# Editing a nanobody against a GCN5-like N-acetyltransferase

The target is a GCN5-like N-acetyltransferase from Alphaproteobacteria: MKLDIADDAPAADIVQLEAHLDAYNAHVTRLSDARFLSMLLKDANGEIFAGLHGHTWGAMCEIKLLWVAEHHRKRGLGTRMLKAAEAEAHRRGCRQIMLMTHSFQAPDFYERHGFERIVTVTDSPVGHTDILMIKRL

The starting binder is a 118-residue nanobody: QVKLEESGGGLVQAGGSLRLSCAASGSLDDYIFIGWFRQAPGKEREFVADIWMSDDEIYYADSVKGRFTIYRDNYKNTVYLQMNSLKPEDTAVYYCNALDLSDLTEYWGQGTQVTVSS

Structure prediction before any mutation:
């Protein structure tokens, strides 16, 4: 018997693995209300130029992705998407929003929107930090 | 079918004014935002200003704050860009840009040339 480690995996296998963990988590917590929370803005070719993606589960909202193409920055898109996500999270009954951001991304942007830095992980990646941030709703 | 039709470009001396118009198909309330970008020769397209239809919130690029004013006319389904105190560096093709409410897809007009002579 041997255990192989792969450099990549089929997306369908990862989805199946996630589904098994989600089922276990729902069984243990009695919370089966996980839902995606997404806004995807596209150009005429269907290419995403801005978006936000995350999920809510048991009064917690997690934002996984927030990105705006460079030529659309400075027009308030990031702020608008974050505020819309907060409003939707509140409507779903969430009490807090969490996210991770790297030191070279946008921690100051999130602080201006009421997020607090909770934990910093150094060398993640080497020479940079990763920061857990939370906003109470 | 979203259609955006720009007008009002032209040649003006530095310090002068122009007003650009973007006539949008349908009602302005069919859009999340309508605004303007510009592209000078050899440069990337850059944001100028927009207005958000749900609350009339307006954003301006730093380079145009205090000189340009964006506003809308719901009866004409048109968004205007009043450009005052024009400088040679404002010379560009100006494009109307809109985000459609129903499909969250952006649309562009054909562009109108603005030339500011020194």

The target site has a basic patch, where R75 and R80 flank G76 and L77, and a strand region that includes L41, K42 and F49. The binder's CDR2 faces the arginines, while its CDR3 lies against the strand. Numbering is sequential along each chain and follows no antibody scheme.

All structures and outcomes here are computed, so read each binding effect as a prediction, not a measurement. Each candidate is built on and compared with the current lead, initially the starting binder. Edits always refer to binder residues.

## The arginine patch

Candidate 1 combines D50N, D55Y and T105N. In the lead, D50 forms a salt bridge with target R75 and D55 with target R80, while T105 grazes target K42, D43 and A44. True or false: this candidate is predicted to outperform the current lead.

Result: False, it is predicted to underperform badly. No reliable bound arrangement emerges. Removing negative charge opposite the arginines is a plausible cause, though the edits cannot be judged separately.

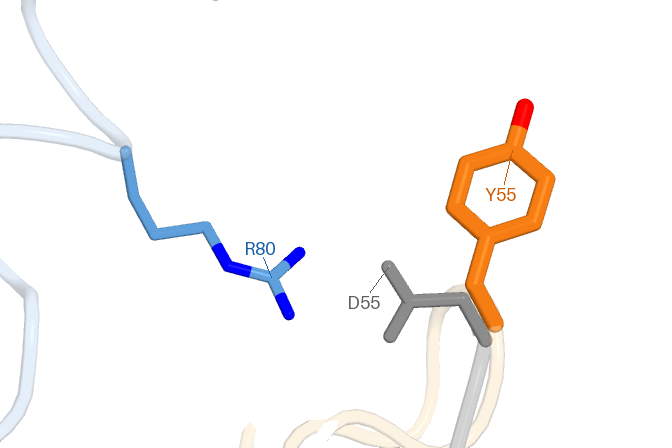
D55Y near target R80, overlaid on the earlier pose, with the old side chain gray, the new one orange and target residues blue. Dashes in these pictures mark polar contacts in a single prediction; the text follows the consensus of the predictions, so the two can differ.

Candidate 2 carries D50S, E57L and Y59F. D50 pairs with target R75, E57 lies against target R80 in a salt bridge, and Y59 rests on target R75 and G76. Is predicted binding an improvement or a regression?

Result: A regression. S50 and L57 hardly reach their arginines, while F59 keeps the tyrosine's contacts. The lost salt bridges are therefore the likelier cause.

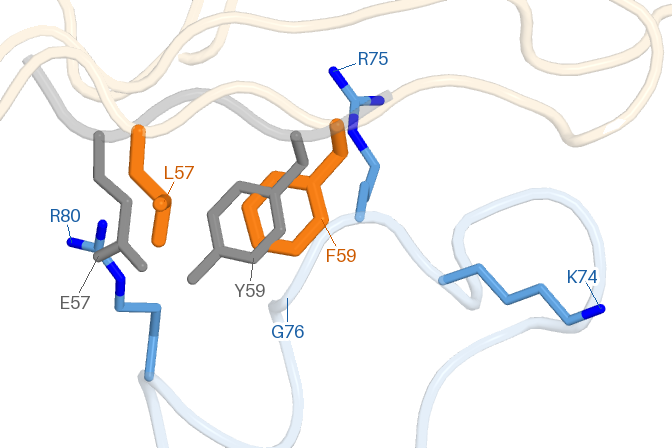
Y59F and E57L with target K74, R75, G76 and R80.

Candidate 3 has only D55P, replacing an aspartate paired with target R80. Is it expected to bind more tightly than the current lead?

Result: No; predicted binding is far weaker, and the binder's placement is uncertain. Proline both removes the charge and restricts the CDR2 backbone, and either could be responsible.

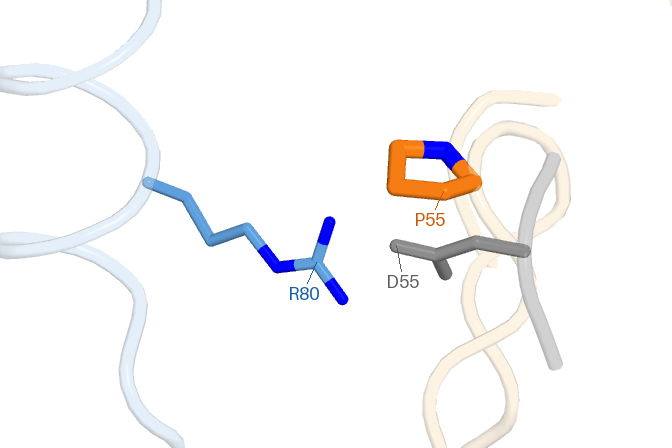
D55P beside target R80.

## The strand region and its neighbours

Candidate 4 makes the edit L104N. L104 leans on target L41 and shares a backbone-to-backbone hydrogen bond with target K42. How would you characterise the predicted effect on binding?

Result: Neutral, with predicted binding about the same, so the edit is not kept. N104 preserves both contacts. A backbone bond needs no particular side chain, which may explain why a polar residue of similar size fits.

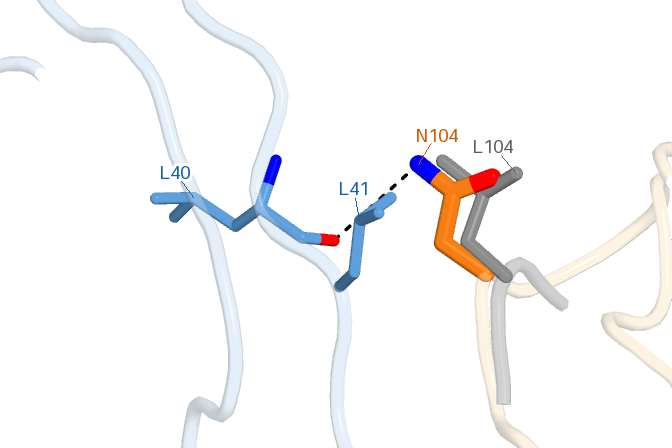
L104N with target L40 and L41.

Candidate 5 introduces E106W. E106 bonds backbone to backbone with target K42, hydrogen-bonds to target H72, and sits against target F49 and D43, despite sharing the latter's charge. Following this edit, how does modelled binding compare with the current lead's?

Result: It is modelled to bind far worse, with no dependable pose. Any relief of charge repulsion seems outweighed, perhaps by tryptophan's bulk or the loss of glutamate's polar contact.

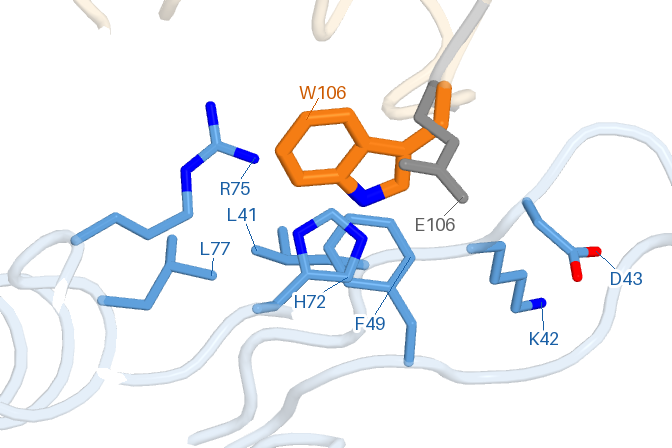
E106W overlaid on the earlier pose, among target K42, D43, F49 and H72.

Candidate 6 joins S54N, L99Y and L104F. S54 only brushes target R80, while both leucines contact target L41. With these edits, would the binder be expected to hold the target more firmly?

Result: No, much less firmly in the prediction, which yields no trustworthy complex. Aromatic rings may crowd the space around target L41, although S54N could contribute.

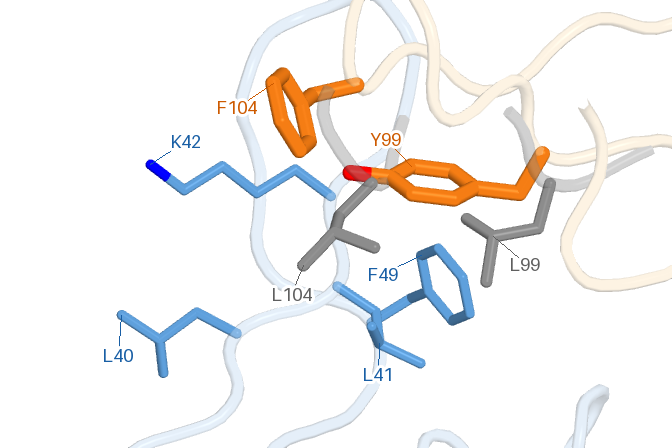
L99Y and L104F overlaid on the earlier pose, with target L40, L41, K42 and F49.

Candidate 7 contains Y59R, L104Y and E106P. Y59 covers target R75 and G76. L104 meets target L41, E106 meets target D43, F49 and H72, and both bond to the backbone of target K42. True or false: this candidate would beat the current lead in computed binding.

Result: False, its computed binding falls far behind, and its position is unresolved. Proline cannot donate a backbone hydrogen bond, and R59 would bring positive charge near target R75. Either might hurt, as might the larger Y104.

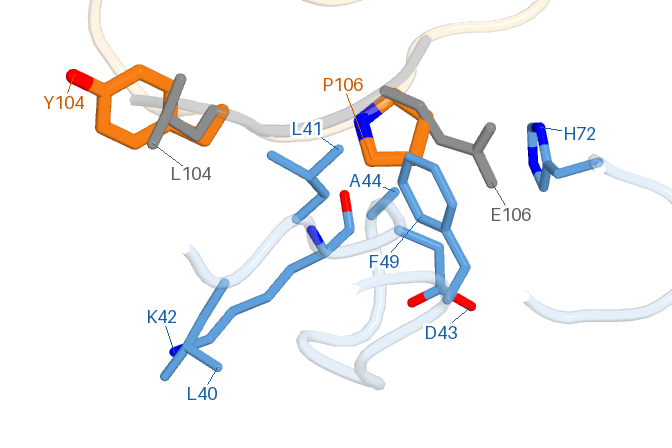
L104Y and E106P overlaid on the earlier pose, near target L41, K42, D43 and F49.

## Around target R75 and L41

Candidate 8 brings together D50L, Y59W and L99S. D50 pairs with target R75, Y59 lies over target R75 and G76, and L99 touches target L41. In predicted binding, is this a step forward or back?

Result: A large step back, leaving no credible binding geometry. A lost salt bridge, a bigger ring and reduced hydrophobic contact are all possible causes.

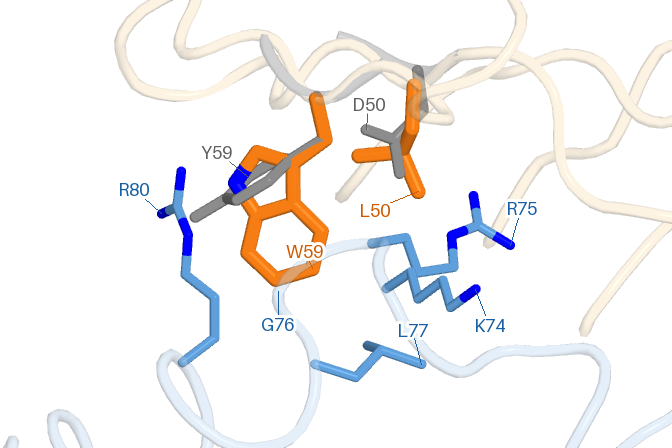
Y59W and D50L overlaid on the earlier pose, with target R75, G76, L77 and R80.

Candidate 9 has only W52Y, replacing a CDR2 tryptophan that rests against target L77 and R80. Is it predicted to bind more tightly than the current lead?

Result: Yes, predicted binding is tighter, and it becomes the current lead. Y52 still contacts target R80 and adds a hydrogen bond to the backbone of target R75. Nearby, binder F33 reaches target L77, binder D50 settles against R75, and binder S54 hydrogen-bonds to R80. Binder E57 loses its packing against R80 but keeps the salt bridge. The new backbone bond probably helps, and the smaller ring may let its neighbours fit more closely.

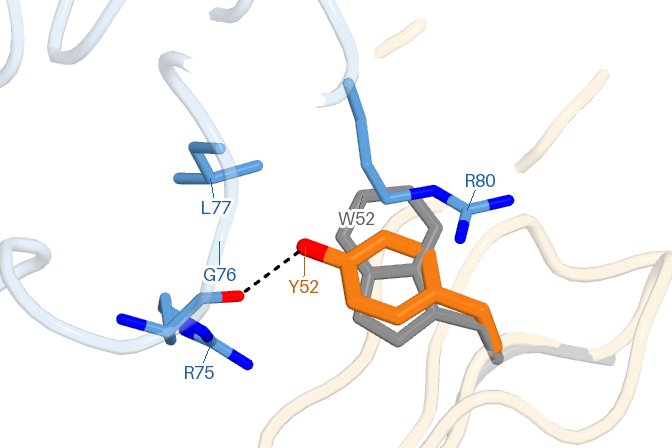
W52Y with target R75, G76, L77 and R80.

Candidate 10 applies D50I, L99G and T105L. D50 lies against target R75 in a salt bridge, L99 contacts target L41, and T105 skims target K42 through A44. What is the computed effect on binding?

Result: Strongly unfavourable, with no well-defined complex. Isoleucine cannot pair with arginine, and glycine offers target L41 no side chain, so both ends of the interface may suffer.

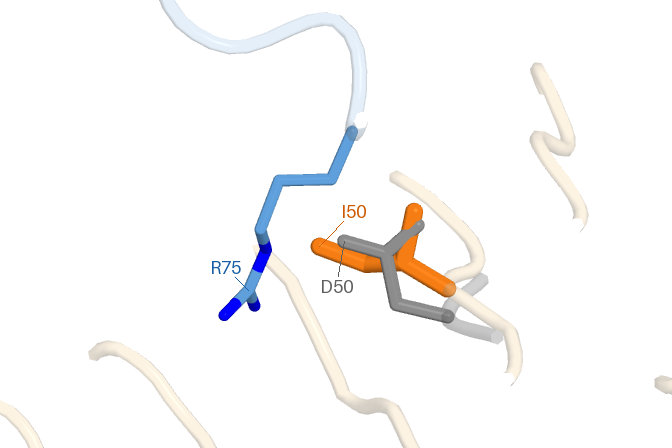
D50I beside target R75.

Candidate 11 carries F33Y, L104R and T105A. F33, in CDR1, contacts target R75 and L77. L104 engages target L41 and the K42 backbone, while T105 makes only glancing contact nearby. How does its expected binding compare with the current lead's?

Result: It is expected to bind far worse and cannot be placed reliably. Arginine may be unwelcome near target L41 and K42, or the added hydroxyl of Y33 may fit poorly.

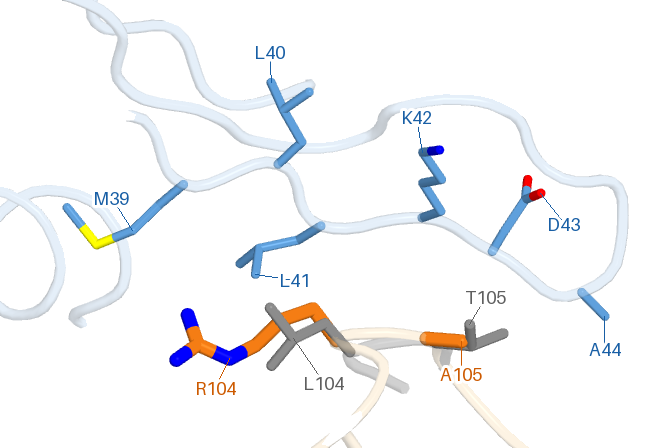
L104R and T105A along target residues M39 through A44.

Candidate 12 combines F33L, S54D and Y59F. F33 sits against target R75 and L77, S54 hydrogen-bonds to target R80, and Y59 covers target R75 and G76. Would these edits give a firmer predicted hold?

Result: Yes, the predicted hold is firmer, and all three edits join W52Y in the current lead. D54 forms a salt bridge with target R80, F59 keeps the ring's contacts, and L33 only grazes its former partners. Binder F37 loses contact with target H71 and H72, and binder D50 keeps its salt bridge with less packing. The new charge pair is an appealing explanation, but no candidate isolates it.

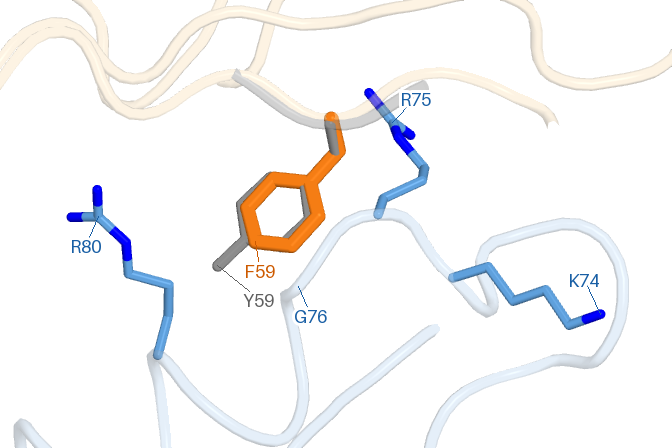
Y59F with target K74, R75, G76 and R80.

## The binder's acidic residues and CDR3

Candidate 13 contains D50E, L104N and E106S. D50 pairs with target R75. L104 and E106 bond to the target K42 backbone, the former also touching target L41 and the latter target D43 and F49. True or false: it is predicted to outdo the current lead.

Result: False, it is predicted to do far worse, with no clear docking arrangement. L104N was tolerated alone on an earlier lead, so suspicion falls mainly on D50E and E106S.

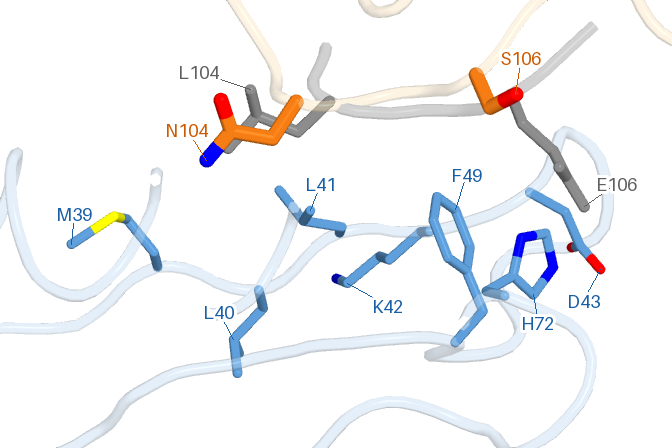
E106S and L104N with target L41, K42, D43, F49 and H72.

Candidate 14 makes the edit D55P, now with D54 next door. D55 still forms a salt bridge with target R80. Is modelled binding an improvement or a regression?

Result: A regression, though milder than this edit caused in the starting binder. P55 rests against target R80 and hydrogen-bonds to it through the backbone. Binder D54 trades its own salt bridge for a backbone hydrogen bond, and binder Y52 gains packing and a hydrogen bond at target L77. These gains apparently cannot replace the lost charge pairing.

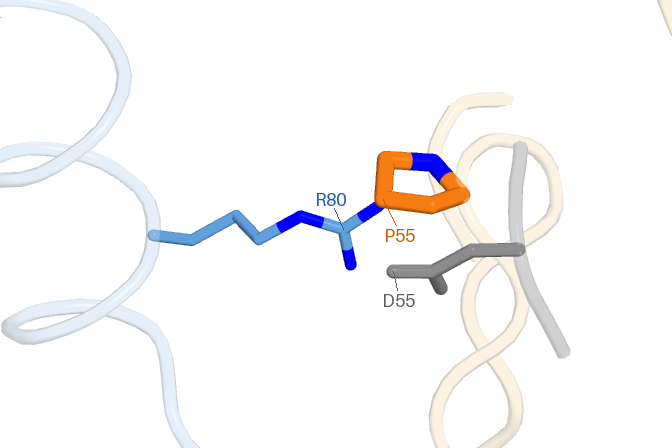
D55P with target R80.

Candidate 15 has only D50E, lengthening the acid paired with target R75 by one carbon. Is it computed to bind more tightly than the current lead?

Result: No; computed binding is far weaker. E50 keeps the salt bridge, lies against target R75 and hydrogen-bonds to the target G76 backbone. However, binder Y52 loses its hydrogen bond to R75, binder F59 shifts from R75 toward target R80, and binder L104 leaves target L41. The longer side chain seems to secure its own contacts at the expense of others.

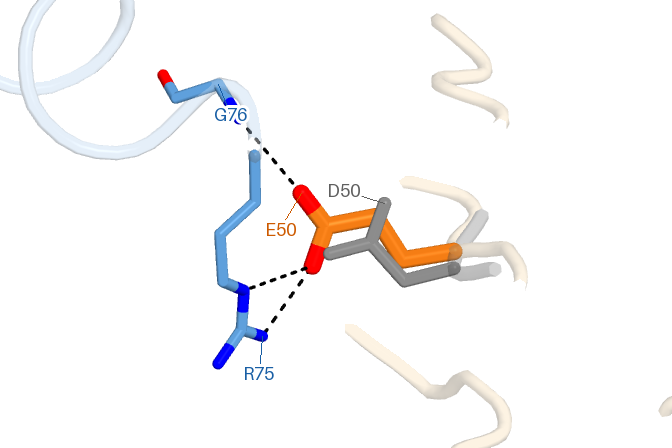
D50E with target R75 and G76.

Candidate 16 introduces L99Y alone, replacing a CDR3 leucine that sits against target L41. How would you describe its predicted effect on binding?

Result: Unfavourable: predicted binding suffers greatly, and no convincing pose remains. Tyrosine may be too large or the wrong shape here. This edit could also account for much of the loss in candidate 6.

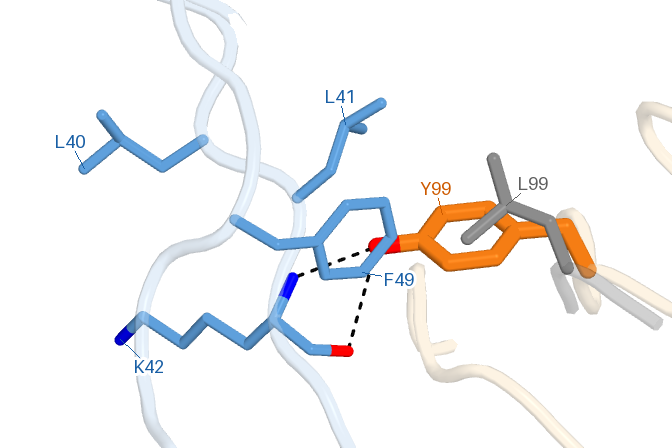
L99Y among target L40, L41, K42 and F49.

Candidate 17 joins L33Y, D50S and D55N. L33 lightly brushes target R75 and L77, while D50 and D55 pair with target R75 and R80 respectively. Following these edits, how does predicted binding compare with the current lead's?

Result: It is predicted to bind far worse, and its contacts cannot be assigned reliably. Lost charge at both arginines is the likely reason, though Y33 may add to the damage.

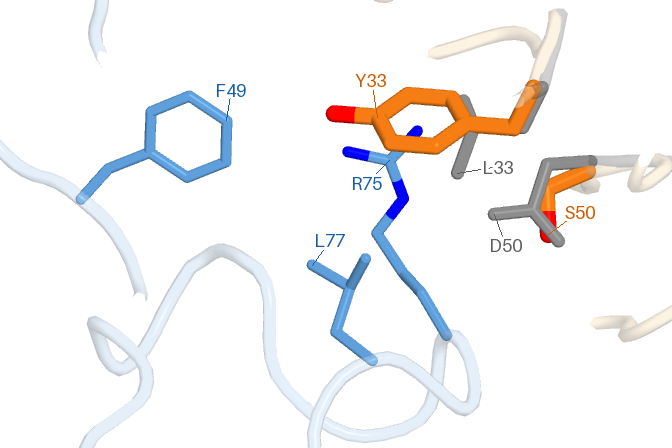
L33Y and D50S overlaid on the earlier pose, with target F49, R75 and L77.

Candidate 18 applies D55E, L99D and E106D. D55 pairs with target R80, L99 contacts target L41, and E106 meets target D43, F49 and the K42 backbone. With these edits, would the modelled binder grip more firmly?

Result: No, the modelled grip is much weaker, with no settled pose. Placing a charge against hydrophobic target L41 is probably costly, but the altered lengths of the other acids may matter too.

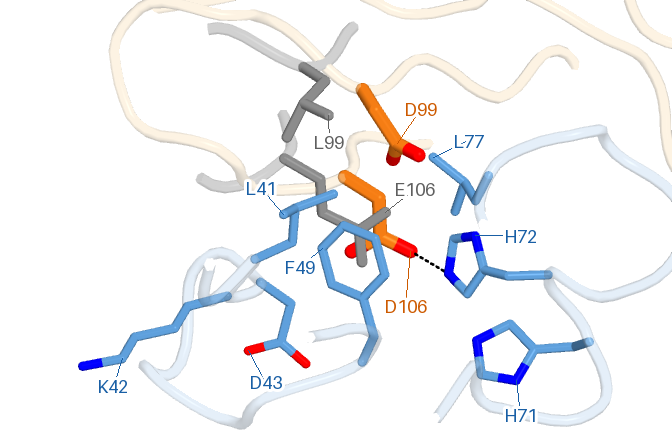
E106D and L99D with target L41, K42, D43, F49 and H72.

## What the target wants from a binder

The best design is candidate 12, carrying F33L, W52Y, S54D and Y59F: QVKLEESGGGLVQAGGSLRLSCAASGSLDDYILIGWFRQAPGKEREFVADIYMDDDEIFYADSVKGRFTIYRDNYKNTVYLQMNSLKPEDTAVYYCNALDLSDLTEYWGQGTQVTVSS

It is predicted to bind far better than the starting nanobody, with moderate confidence in the modelled interface.

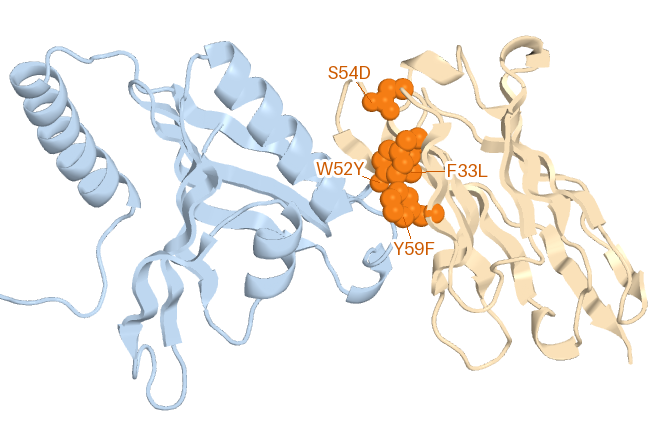
The whole final complex, with the target pale blue, the binder pale orange and side chains that differ from the start as orange spheres.

At the basic patch, the predictions favour acids supported by aromatic rings. Target R75 takes a salt bridge from binder D50, a hydrogen bond from N97, and packing from F37, F47 and F59. Length appears to matter at position 50, where even glutamate fares poorly. Target R80 pairs with binder D54, D55 and E57. Tyrosine is favoured over tryptophan at binder position 52, where it touches R80 and bonds to the R75 backbone.

At the strand, the predictions favour binder L99 against target L41, with binder positions 104 and 106 bonding to the target K42 backbone. Position 104 accepts leucine or asparagine, at least in the starting binder. Glutamate remains the best-supported choice at 106 despite nearby target D43.

The predictions argue against removing acids that face the arginines, and against proline at 55, tyrosine at 99 or tryptophan at 106. Evidence at binder positions 33, 54, 57, 59 and 105 comes only from combined edits, so their individual preferences are less certain.